Designing a nanobody against a Methyloceanibacter surface antigen domain-containing protein

The target is a surface antigen domain-containing protein from Methyloceanibacter sp.

Target sequence: MAAASEGQQLGLSELKARLDQSDRVAAVQALDLALSELGDGVTLVWQRPERGLVGRIKPVSAFRDDKSRVCRHVVYSLALGAYQRQIEGVACREPNGSWSLG

Starting nanobody binder, numbered sequentially along the chain: QVQLVESGGGLVQAGGSLRLSCAASGSTFSIYAMGWYRQAPGKQRDFLAVITRGGFTGYADSVKGRFTISRDNAKNTAYLQMNSLKVEDTAVYYCAARRGLSPSGAYWGQGTQVTVSS

Here is the predicted structure of the unmutated complex.
Amino acid sequence: MAAASEGQQLGLSELKARLDQSDRVAAVQALDLALSELGDGVTLVWQRPERGLVGRIKPVSAFRDDKSRVCRHVVYSLALGAYQRQIEGVACREPNGSWSLG
Amino acid sequence: QVQLVESGGGLVQAGGSLRLSCAASGSTFSIYAMGWYRQAPGKQRDFLAVITRGGFTGYADSVKGRFTISRDNAKNTAYLQMNSLKVEDTAVYYCAARRGLSPSGAYWGQGTQVTVSS
């Protein structure tokens, strides 16, 4: 029986190392859009087909922190070819309109 | 200031296709990310698709595979190709222009009506 193909689940730092600068810019732009414009439970799908990169971003809840910043719990998955990683986190809106990860 | 005008809306049967255009004037089009949104009566405005100045695209999961956003910087125009239309796609469709990740907000067009009949 032939050996199964090498599917791998990457850690966050290994996946980051495989992303080029344009991939990282796209990932951040997609995150900002999803956090700023999407309601909870809505998934944004983005991709760079020439790289085999697909991202999915879902804001799942919103709250205000003790500094009255709007914060959102977000699920972010990235797939690069056969490799996949899902990240859960909290991002908060700063006064300048950017989002910071907590 | 950029001014945006949508066109290409209309009446179409379910299963059909439409291509919306968003023509920009009054500012350099190539510096904007362009987005498409829709709003049915009594509902909140829904995000559909975005294309950045560098050509990155993203879609709401509900329209991925049916809708395609594109841009032509030489013509100062963004497009939304809508295939396999359903009655629930009936709405006013808006384009928007945003300067990158700037907190300044977006410029909006006037909207174009899309009506999908069964």
């Amino acid at each position: 029986m032939a050996a199964a193909s090498e599917g791998q689940q990457l850690g966050l730092s290994e996946l980051k190392a495989r992303l080029d600068q344009s991939d990282r810019v796209a990932a951040v732009q997609a995150l900002d859009l999803a956090l700023s414009e999407l309601g909870d439970g809505v998934t944004l799908v983005w991709q760079r087909p020439e790289r085999g990169l697909v991202g999915r971003i879902k804001p799942v809840s919103a709250f205000r922190d003790d500094k009255s910043r709007v914060c959102r719990h977000v699920v972010y998955s990235l797939a690069l070819g056969a490799y996949q990683r899902q990240i859960e986190g909290v991002a908060c809106r700063e006064p300048n309109g950017s989002w910071s990860l907590g | 200031q950029v001014q945006l005008v949508e066109s290409g809306g209309g009446l179409v049967q379910a299963g059909g296709s439409l291509r919306l255009s968003c023509a920009a004037s009054g500012s350099t089009f190539s510096i904007y990310a362009m987005g498409w949104y829709r709003q049915a009566p009594g509902k909140q405005r829904d995000f559909l698709a975005v294309i950045t100045r560098g050509g990155f695209t993203g879609y709401a999961d509900s329209v991925k595979g049916r809708f395609t956003i594109s841009r032509d910087n030489a013509k100062n125009t963004a497009y939304l190709q809508m295939n396999s239309l359903k009655v629930e796609d009936t709405a006013v469709y808006y384009c928007a222009a945003r300067r990158g990740l700037s907190p300044s907000g977006a410029y909006w067009g006037q909207g174009t009506q899309v009506t999908v009949s069964s």

All structures and outcomes here are computed predictions, and none has been tested by experiment.

Q: Binder G58, in CDR2, only grazes target L44, V45 and W46. In the model, does G58D tighten or loosen the complex?

A: It loosens the modelled complex greatly, leaving no reliable pose. Aspartate probably fits poorly because it brings bulk and charge to a hydrophobic stretch of target strand. The starting design remains the current lead.

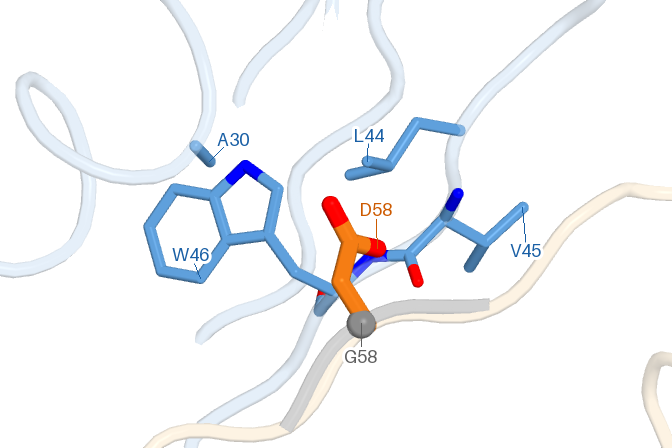
G58D is overlaid on the earlier pose, with the old residue gray, the new one orange and target A30, L44, V45 and W46 blue. The close-ups each come from a single predicted structure, whose polar contacts are dashed; a bond that most other predictions lack is treated as absent in the text.

Q: In the binder's CDR2, F56 rests against target A26, A30 and W46, and Y59 makes a backbone hydrogen bond with target V45. In CDR3, R98 forms a salt bridge with target E37, and P103 has no stable contact. Would a candidate with F56I, Y59R, R98S and P103Q outcompete the current lead?

A: No, it is predicted to lose heavily. Its placement on the target is uncertain, and the blame cannot be divided among the substitutions.

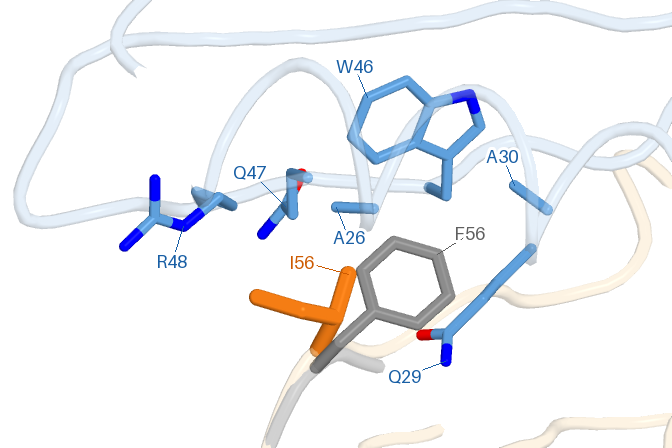
F56I is shown with target A26, A30 and W46.

Q: F56R puts a charge in place of the binder ring beside target W46, G58W enlarges the glycine by the target strand, and P103L replaces a proline with no steady partner. Would they tighten or loosen the grip?

A: Loosen it sharply, by prediction, with no dependable pose. Charge and crowding at a hydrophobic surface are both plausible causes.

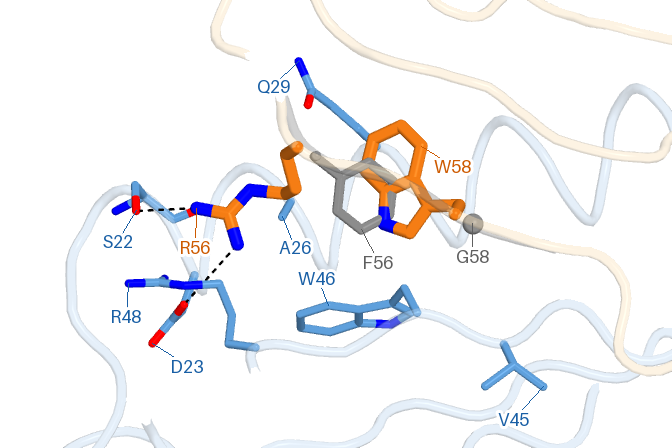
F56R and G58W are shown with target A26, V45, W46 and R48.

Q: F56H, G58Y and Y59I alter the binder segment along target V45 and W46, while R98P replaces the partner of target E37. How does this candidate's affinity compare with the current lead's?

A: Its predicted affinity falls far short, and no convincing complex forms. Tyrosine may be too large for position 58, though any of the substitutions could contribute.

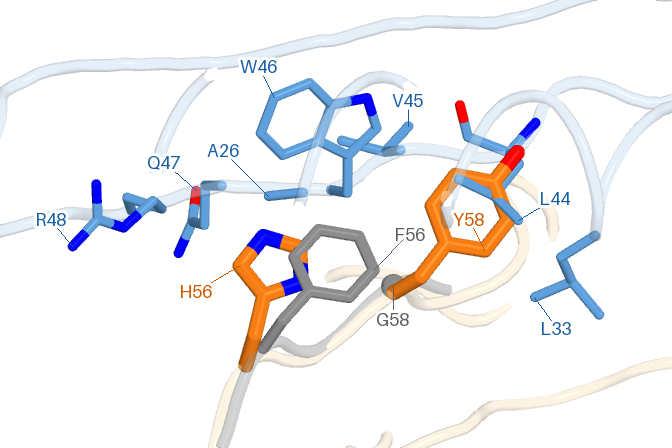
G58Y and F56H are overlaid on the earlier pose near target A26, L44 and W46.

Q: Suppose the current lead acquires F56L, G58S and Y59D, changing the ring against target W46, the glycine near target L44 and the backbone partner of target V45. Which way would binding move?

A: Steeply downward in the model, which cannot place the binder reliably. A less aromatic, more polar CDR2 may suit this surface poorly.

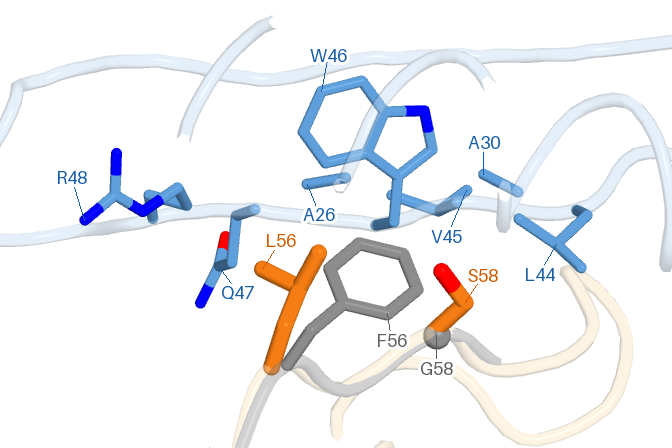
F56L and G58S are overlaid on the earlier pose near target A26, A30, L44 and W46.

Q: Binder R98 pairs with E37 on a target helix. Is the predicted effect of R98N alone enhancing, neutral or detrimental?

A: Strongly detrimental, with no trustworthy pose. The lost salt bridge may matter, but polar asparagine could also be a poor fit for the loop itself. This result does not separate the two.

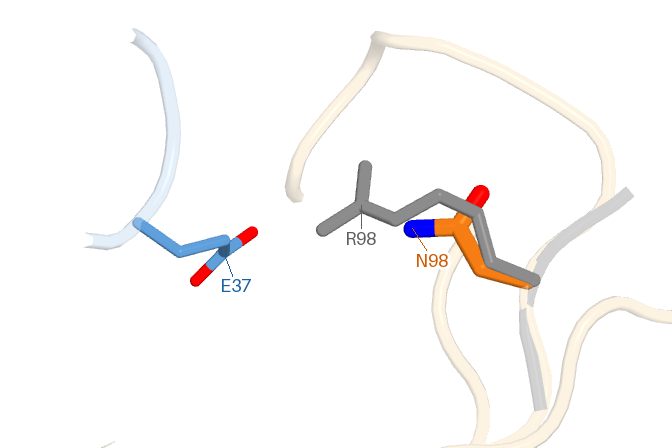
R98N is overlaid on the earlier pose beside target E37.

Q: Binder F56 lies between target helix residues A26 and A30 and target strand residue W46. Does F56I alone tighten or loosen the modelled complex?

A: It loosens it greatly, and the pose becomes uncertain. Isoleucine is also hydrophobic, so the site probably needs the reach and flat face of the phenyl ring.

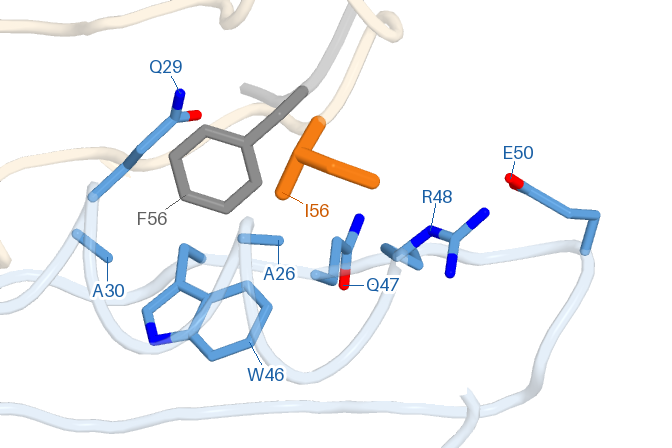
F56I is shown among target A26, Q29, A30 and W46.

Q: Binder Y59 bonds to target V45, backbone to backbone. Would the Y59Q candidate outcompete the current lead?

A: Plausibly not; they look evenly matched in the prediction, and the lead stays. Binder Q59 keeps the same bond, which suggests that the main chain does the work here.

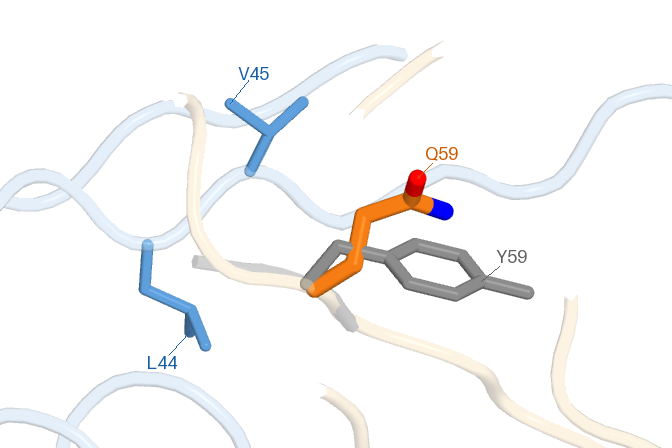
Y59Q is shown with target L44 and V45.

Q: Binder G58 has no side chain and just brushes target L44, V45 and W46. Would G58A tighten or loosen the grip?

A: Tighten it, the model predicts. Binder A58 nestles against target L44 and W46, its methyl group probably filling a small hydrophobic gap without the charge or bulk of aspartate. This candidate becomes the current lead.

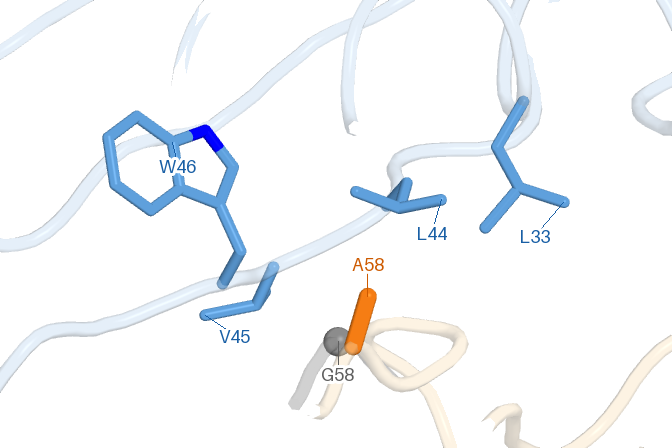
G58A is shown with target L33, L44, V45 and W46.

Q: Binder F56 now touches target A26 and W46, and binder A58 meets target L44 and W46. In CDR3, L101 lies against target Q29 and D32, and P103 against target S36. How does a candidate with F56I, A58W, L101T and P103Q compare in affinity?

A: It is predicted to fall far short of the current lead, with no credible pose. F56I is already damaging alone, and tryptophan probably overfills the space that suits alanine.

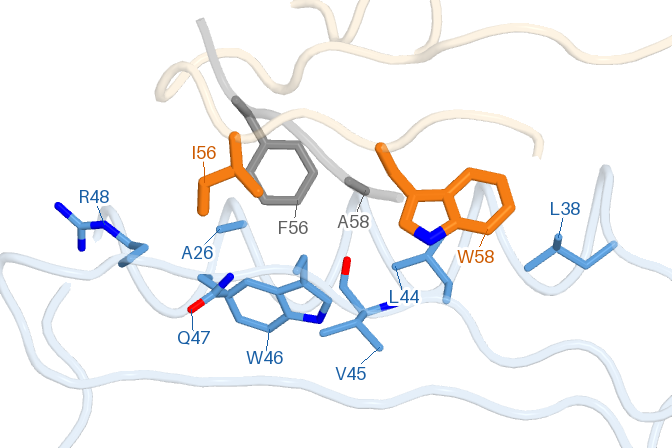
F56I and A58W are shown with target A26, L38, L44 and W46.

Q: In the binder's CDR2, G54 has no lasting contact and T57 skims target W46 and Q47, while binder R98 pairs with target E37. If the current lead acquires G54D, T57I and R98L, which way would binding move?

A: Far upward, by prediction, and all three substitutions pass into the current lead. Binder I57 makes a backbone hydrogen bond with target Q47, while D54 and L98 have no steady partners. Binder D61 gains a hydrogen bond to target T43, and binder P103 settles against target E37. In exchange, binder V50 eases off target L33, and D61 loses its packing with target V45 and its salt bridge with target R56.

Isoleucine favors a strand shape and may help CDR2 pair with the target strand, but no substitution can be credited alone. The salt bridge from binder position 98 is evidently dispensable in this setting.

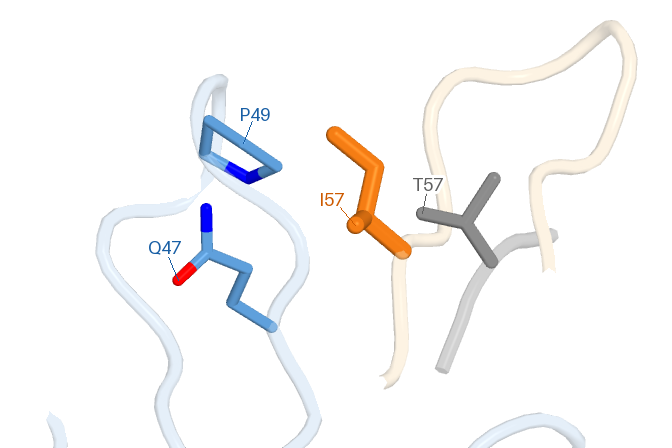
T57I is shown with target Q47 and P49.

Q: Y59F removes the hydroxyl from the binder residue whose backbone pairs with target V45. Is its predicted effect enhancing, neutral or detrimental?

A: Neutral, so the current lead keeps Y59. The backbone bond persists, again suggesting that this side chain matters little. Binder K64 comes near the similarly charged target R56 with no evident net cost.

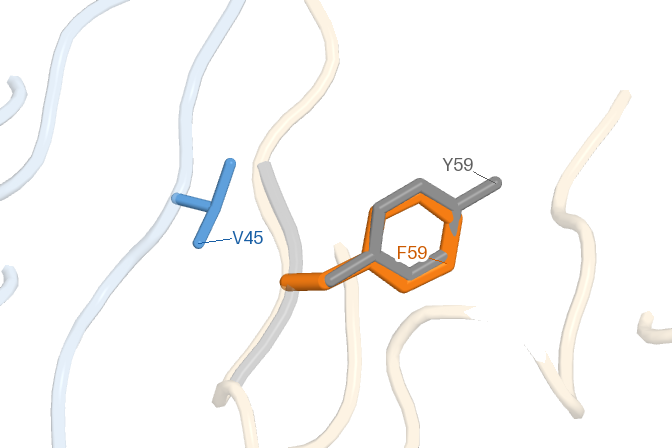
Y59F is shown beside target V45.

Q: In the binder's CDR2, V50 lightly touches target L33, G55 skims target Q47, R48 and P49, and F56 sits against target A26, A30 and W46. Binder P103 rests on target E37. Do V50L, G55A, F56Y and P103S tighten or loosen the modelled complex?

A: They loosen it greatly. Binder L50 gains packing with target L33, S103 hydrogen bonds to target E37, and D61 trades a hydrogen bond to target T43 for a salt bridge with target R56. However, binder A55 loses contact, and Y56 packs only against target A26. The added hydroxyl may displace the ring from its hydrophobic seat, though that effect is not isolated.

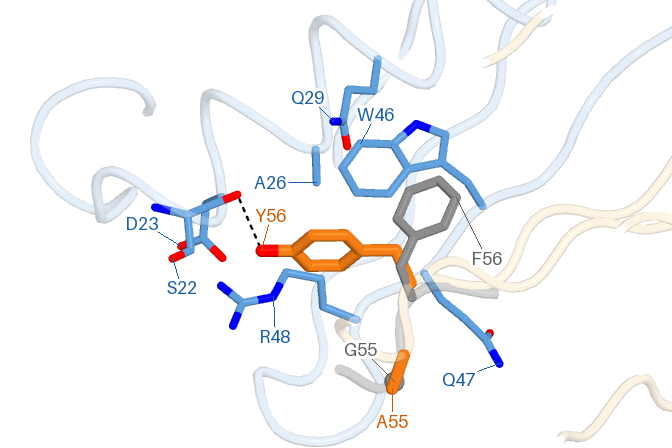
F56Y and G55A are shown with target A26, W46, Q47 and R48.

Q: Binder T28 and F29 in CDR1, and S102 and S104 in CDR3, have no consistent target contacts. Would a candidate with T28I, F29S, S102T and S104R outcompete the current lead?

A: Yes, it is predicted to, and it becomes the current lead with all four substitutions. Binder T102 packs against target D32 and L33, and binder R104 forms a salt bridge with target D32. An added methyl group and a positive charge plausibly suit this partly hydrophobic, partly acidic helix. Binder I28 and S29 still have no steady contact, though indirect effects are possible.

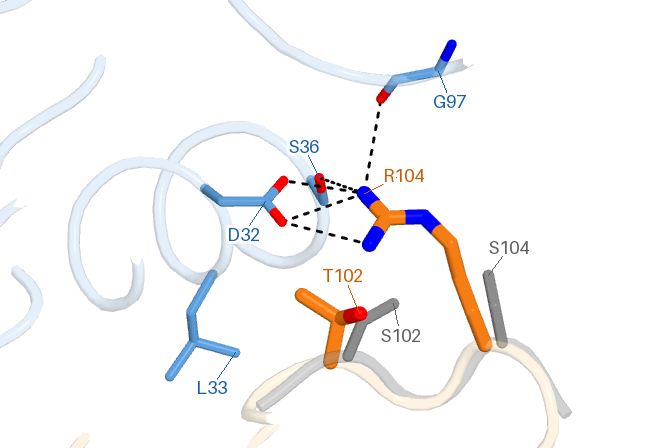
S104R and S102T are shown with target D32, L33 and S36.

Q: Binder Y32, in CDR1, grazes target Q29, and G55 grazes target Q47 to P49. Binder Y59 pairs with target V45, and L101 leans on target Q29 and L33. How does a candidate with Y32E, G55Q, Y59Q and L101F compare in affinity?

A: It falls short of the current lead in the prediction. Binder Q59 keeps the backbone bond, but E32 has no stable contact, Q55 only brushes target P49, and F101 holds target Q29 without L33. Binder F56 shifts from target A30 to R48, K64 leaves target V45, and R104 loses its salt bridge. The larger residues at 55 and 101 may nudge both loops out of position.

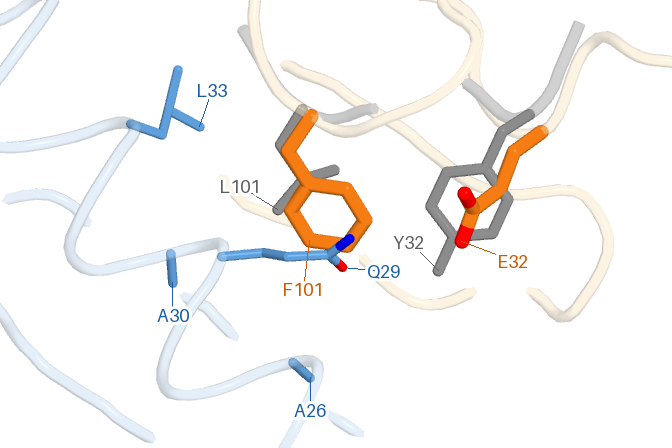
L101F and Y32E are shown with target A26, Q29, A30 and L33.

Q: Binder G55 lies lightly by target Q47 to P49, A58 fits against target L44 and W46, and L101 meets target Q29 and L33. With G55V, A58L and L101W, which way would binding move?

A: Far downward, the model suggests. Binder V55 stays peripheral, L58 additionally reaches target A30, and W101 lies on target A26 and Q29. Binder F56 again swaps target A30 for R48, and D61 loses hydrogen bonds to target T43. Leucine may intrude on the ring's space, although the other enlarged side chains could share the blame.

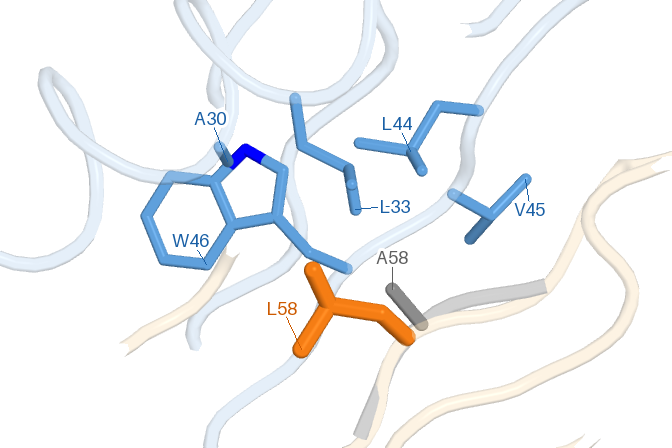
A58L is shown with target A30, L33, L44 and W46.

Q: Binder I57 and Y59 pair with the backbone of target Q47 and V45, binder L101 contacts target Q29 and L33, and binder R104 bridges to target D32. Is the predicted effect of I57L, Y59H, L101D and R104H enhancing, neutral or detrimental?

A: Strongly detrimental. Both backbone bonds survive, but binder D101 has no steady contact and H104 bonds to target R93 instead of D32. Binder T102 also leaves target D32, and D61 loses hydrogen bonds to target T43. New packing by binder Y37, V50 and D61 does not compensate. Making CDR3 more negative probably works against it beside the acidic helix.

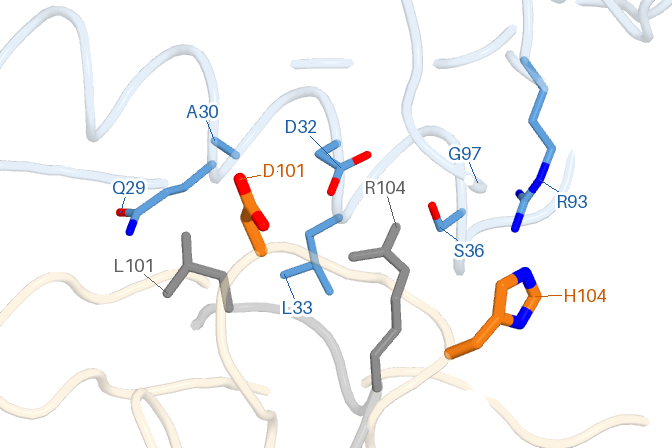
R104H and L101D are shown with target Q29, D32, L33 and R93.

Q: Binder F56 touches target A26, A30 and W46, binder I57 pairs with target Q47, and binder P103 rests on target E37. Do F56L, I57G and P103I tighten or loosen the modelled complex?

A: They loosen it greatly. Binder G57 keeps the backbone bond, I103 packs and hydrogen bonds with target E37, and Y32 engages target Q29. Yet binder L56 misses target A30, L101 leaves target L33, and D61 loses hydrogen bonds to target T43. The missing ring and a more flexible strand are plausible causes.

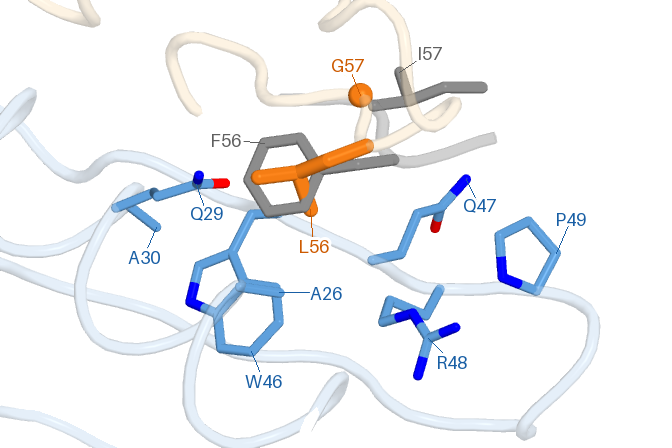
F56L and I57G are shown with target A26, A30, W46 and Q47.

The best design overall carries T28I, F29S, G54D, T57I, G58A, R98L, S102T and S104R, and is predicted to bind far better than the start.

Final sequence: QVQLVESGGGLVQAGGSLRLSCAASGSISSIYAMGWYRQAPGKQRDFLAVITRDGFIAYADSVKGRFTISRDNAKNTAYLQMNSLKVEDTAVYYCAALRGLTPRGAYWGQGTQVTVSS

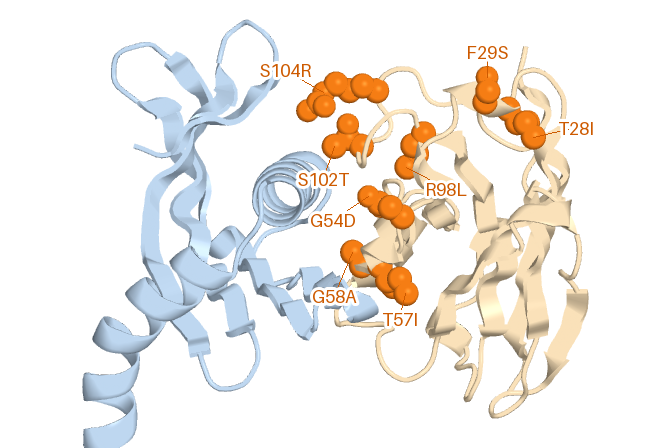
The final complex is shown with the target pale blue, the binder pale orange and side chains that differ from the start as orange spheres.

The predictions favor a binder that pairs its backbone with the target strand, through binder positions 57, 59 and 61 opposite target Q47, V45 and T43. Isoleucine at 57 belongs to a successful combination, and 59 accepts tyrosine, phenylalanine or glutamine. The clearest side-chain preferences are phenylalanine at 56, against target A26, A30 and W46, and a small alanine at 58, against target L44 and W46. In the binder framework, F47 covers target L33, L38 and L44, R45 pairs with target E37, D61 hydrogen bonds to target T43, and K64 rests on target V45.

Along the target helix, the predictions favor packing from binder L101, T102 and P103, with a positive R104 facing target D32, though this evidence comes from grouped substitutions. They disfavor replacing binder F56, adding charge or bulk at 58, placing asparagine at 98 and, less certainly, putting an acid at 101. New contacts elsewhere are not expected to make up for disturbing this core.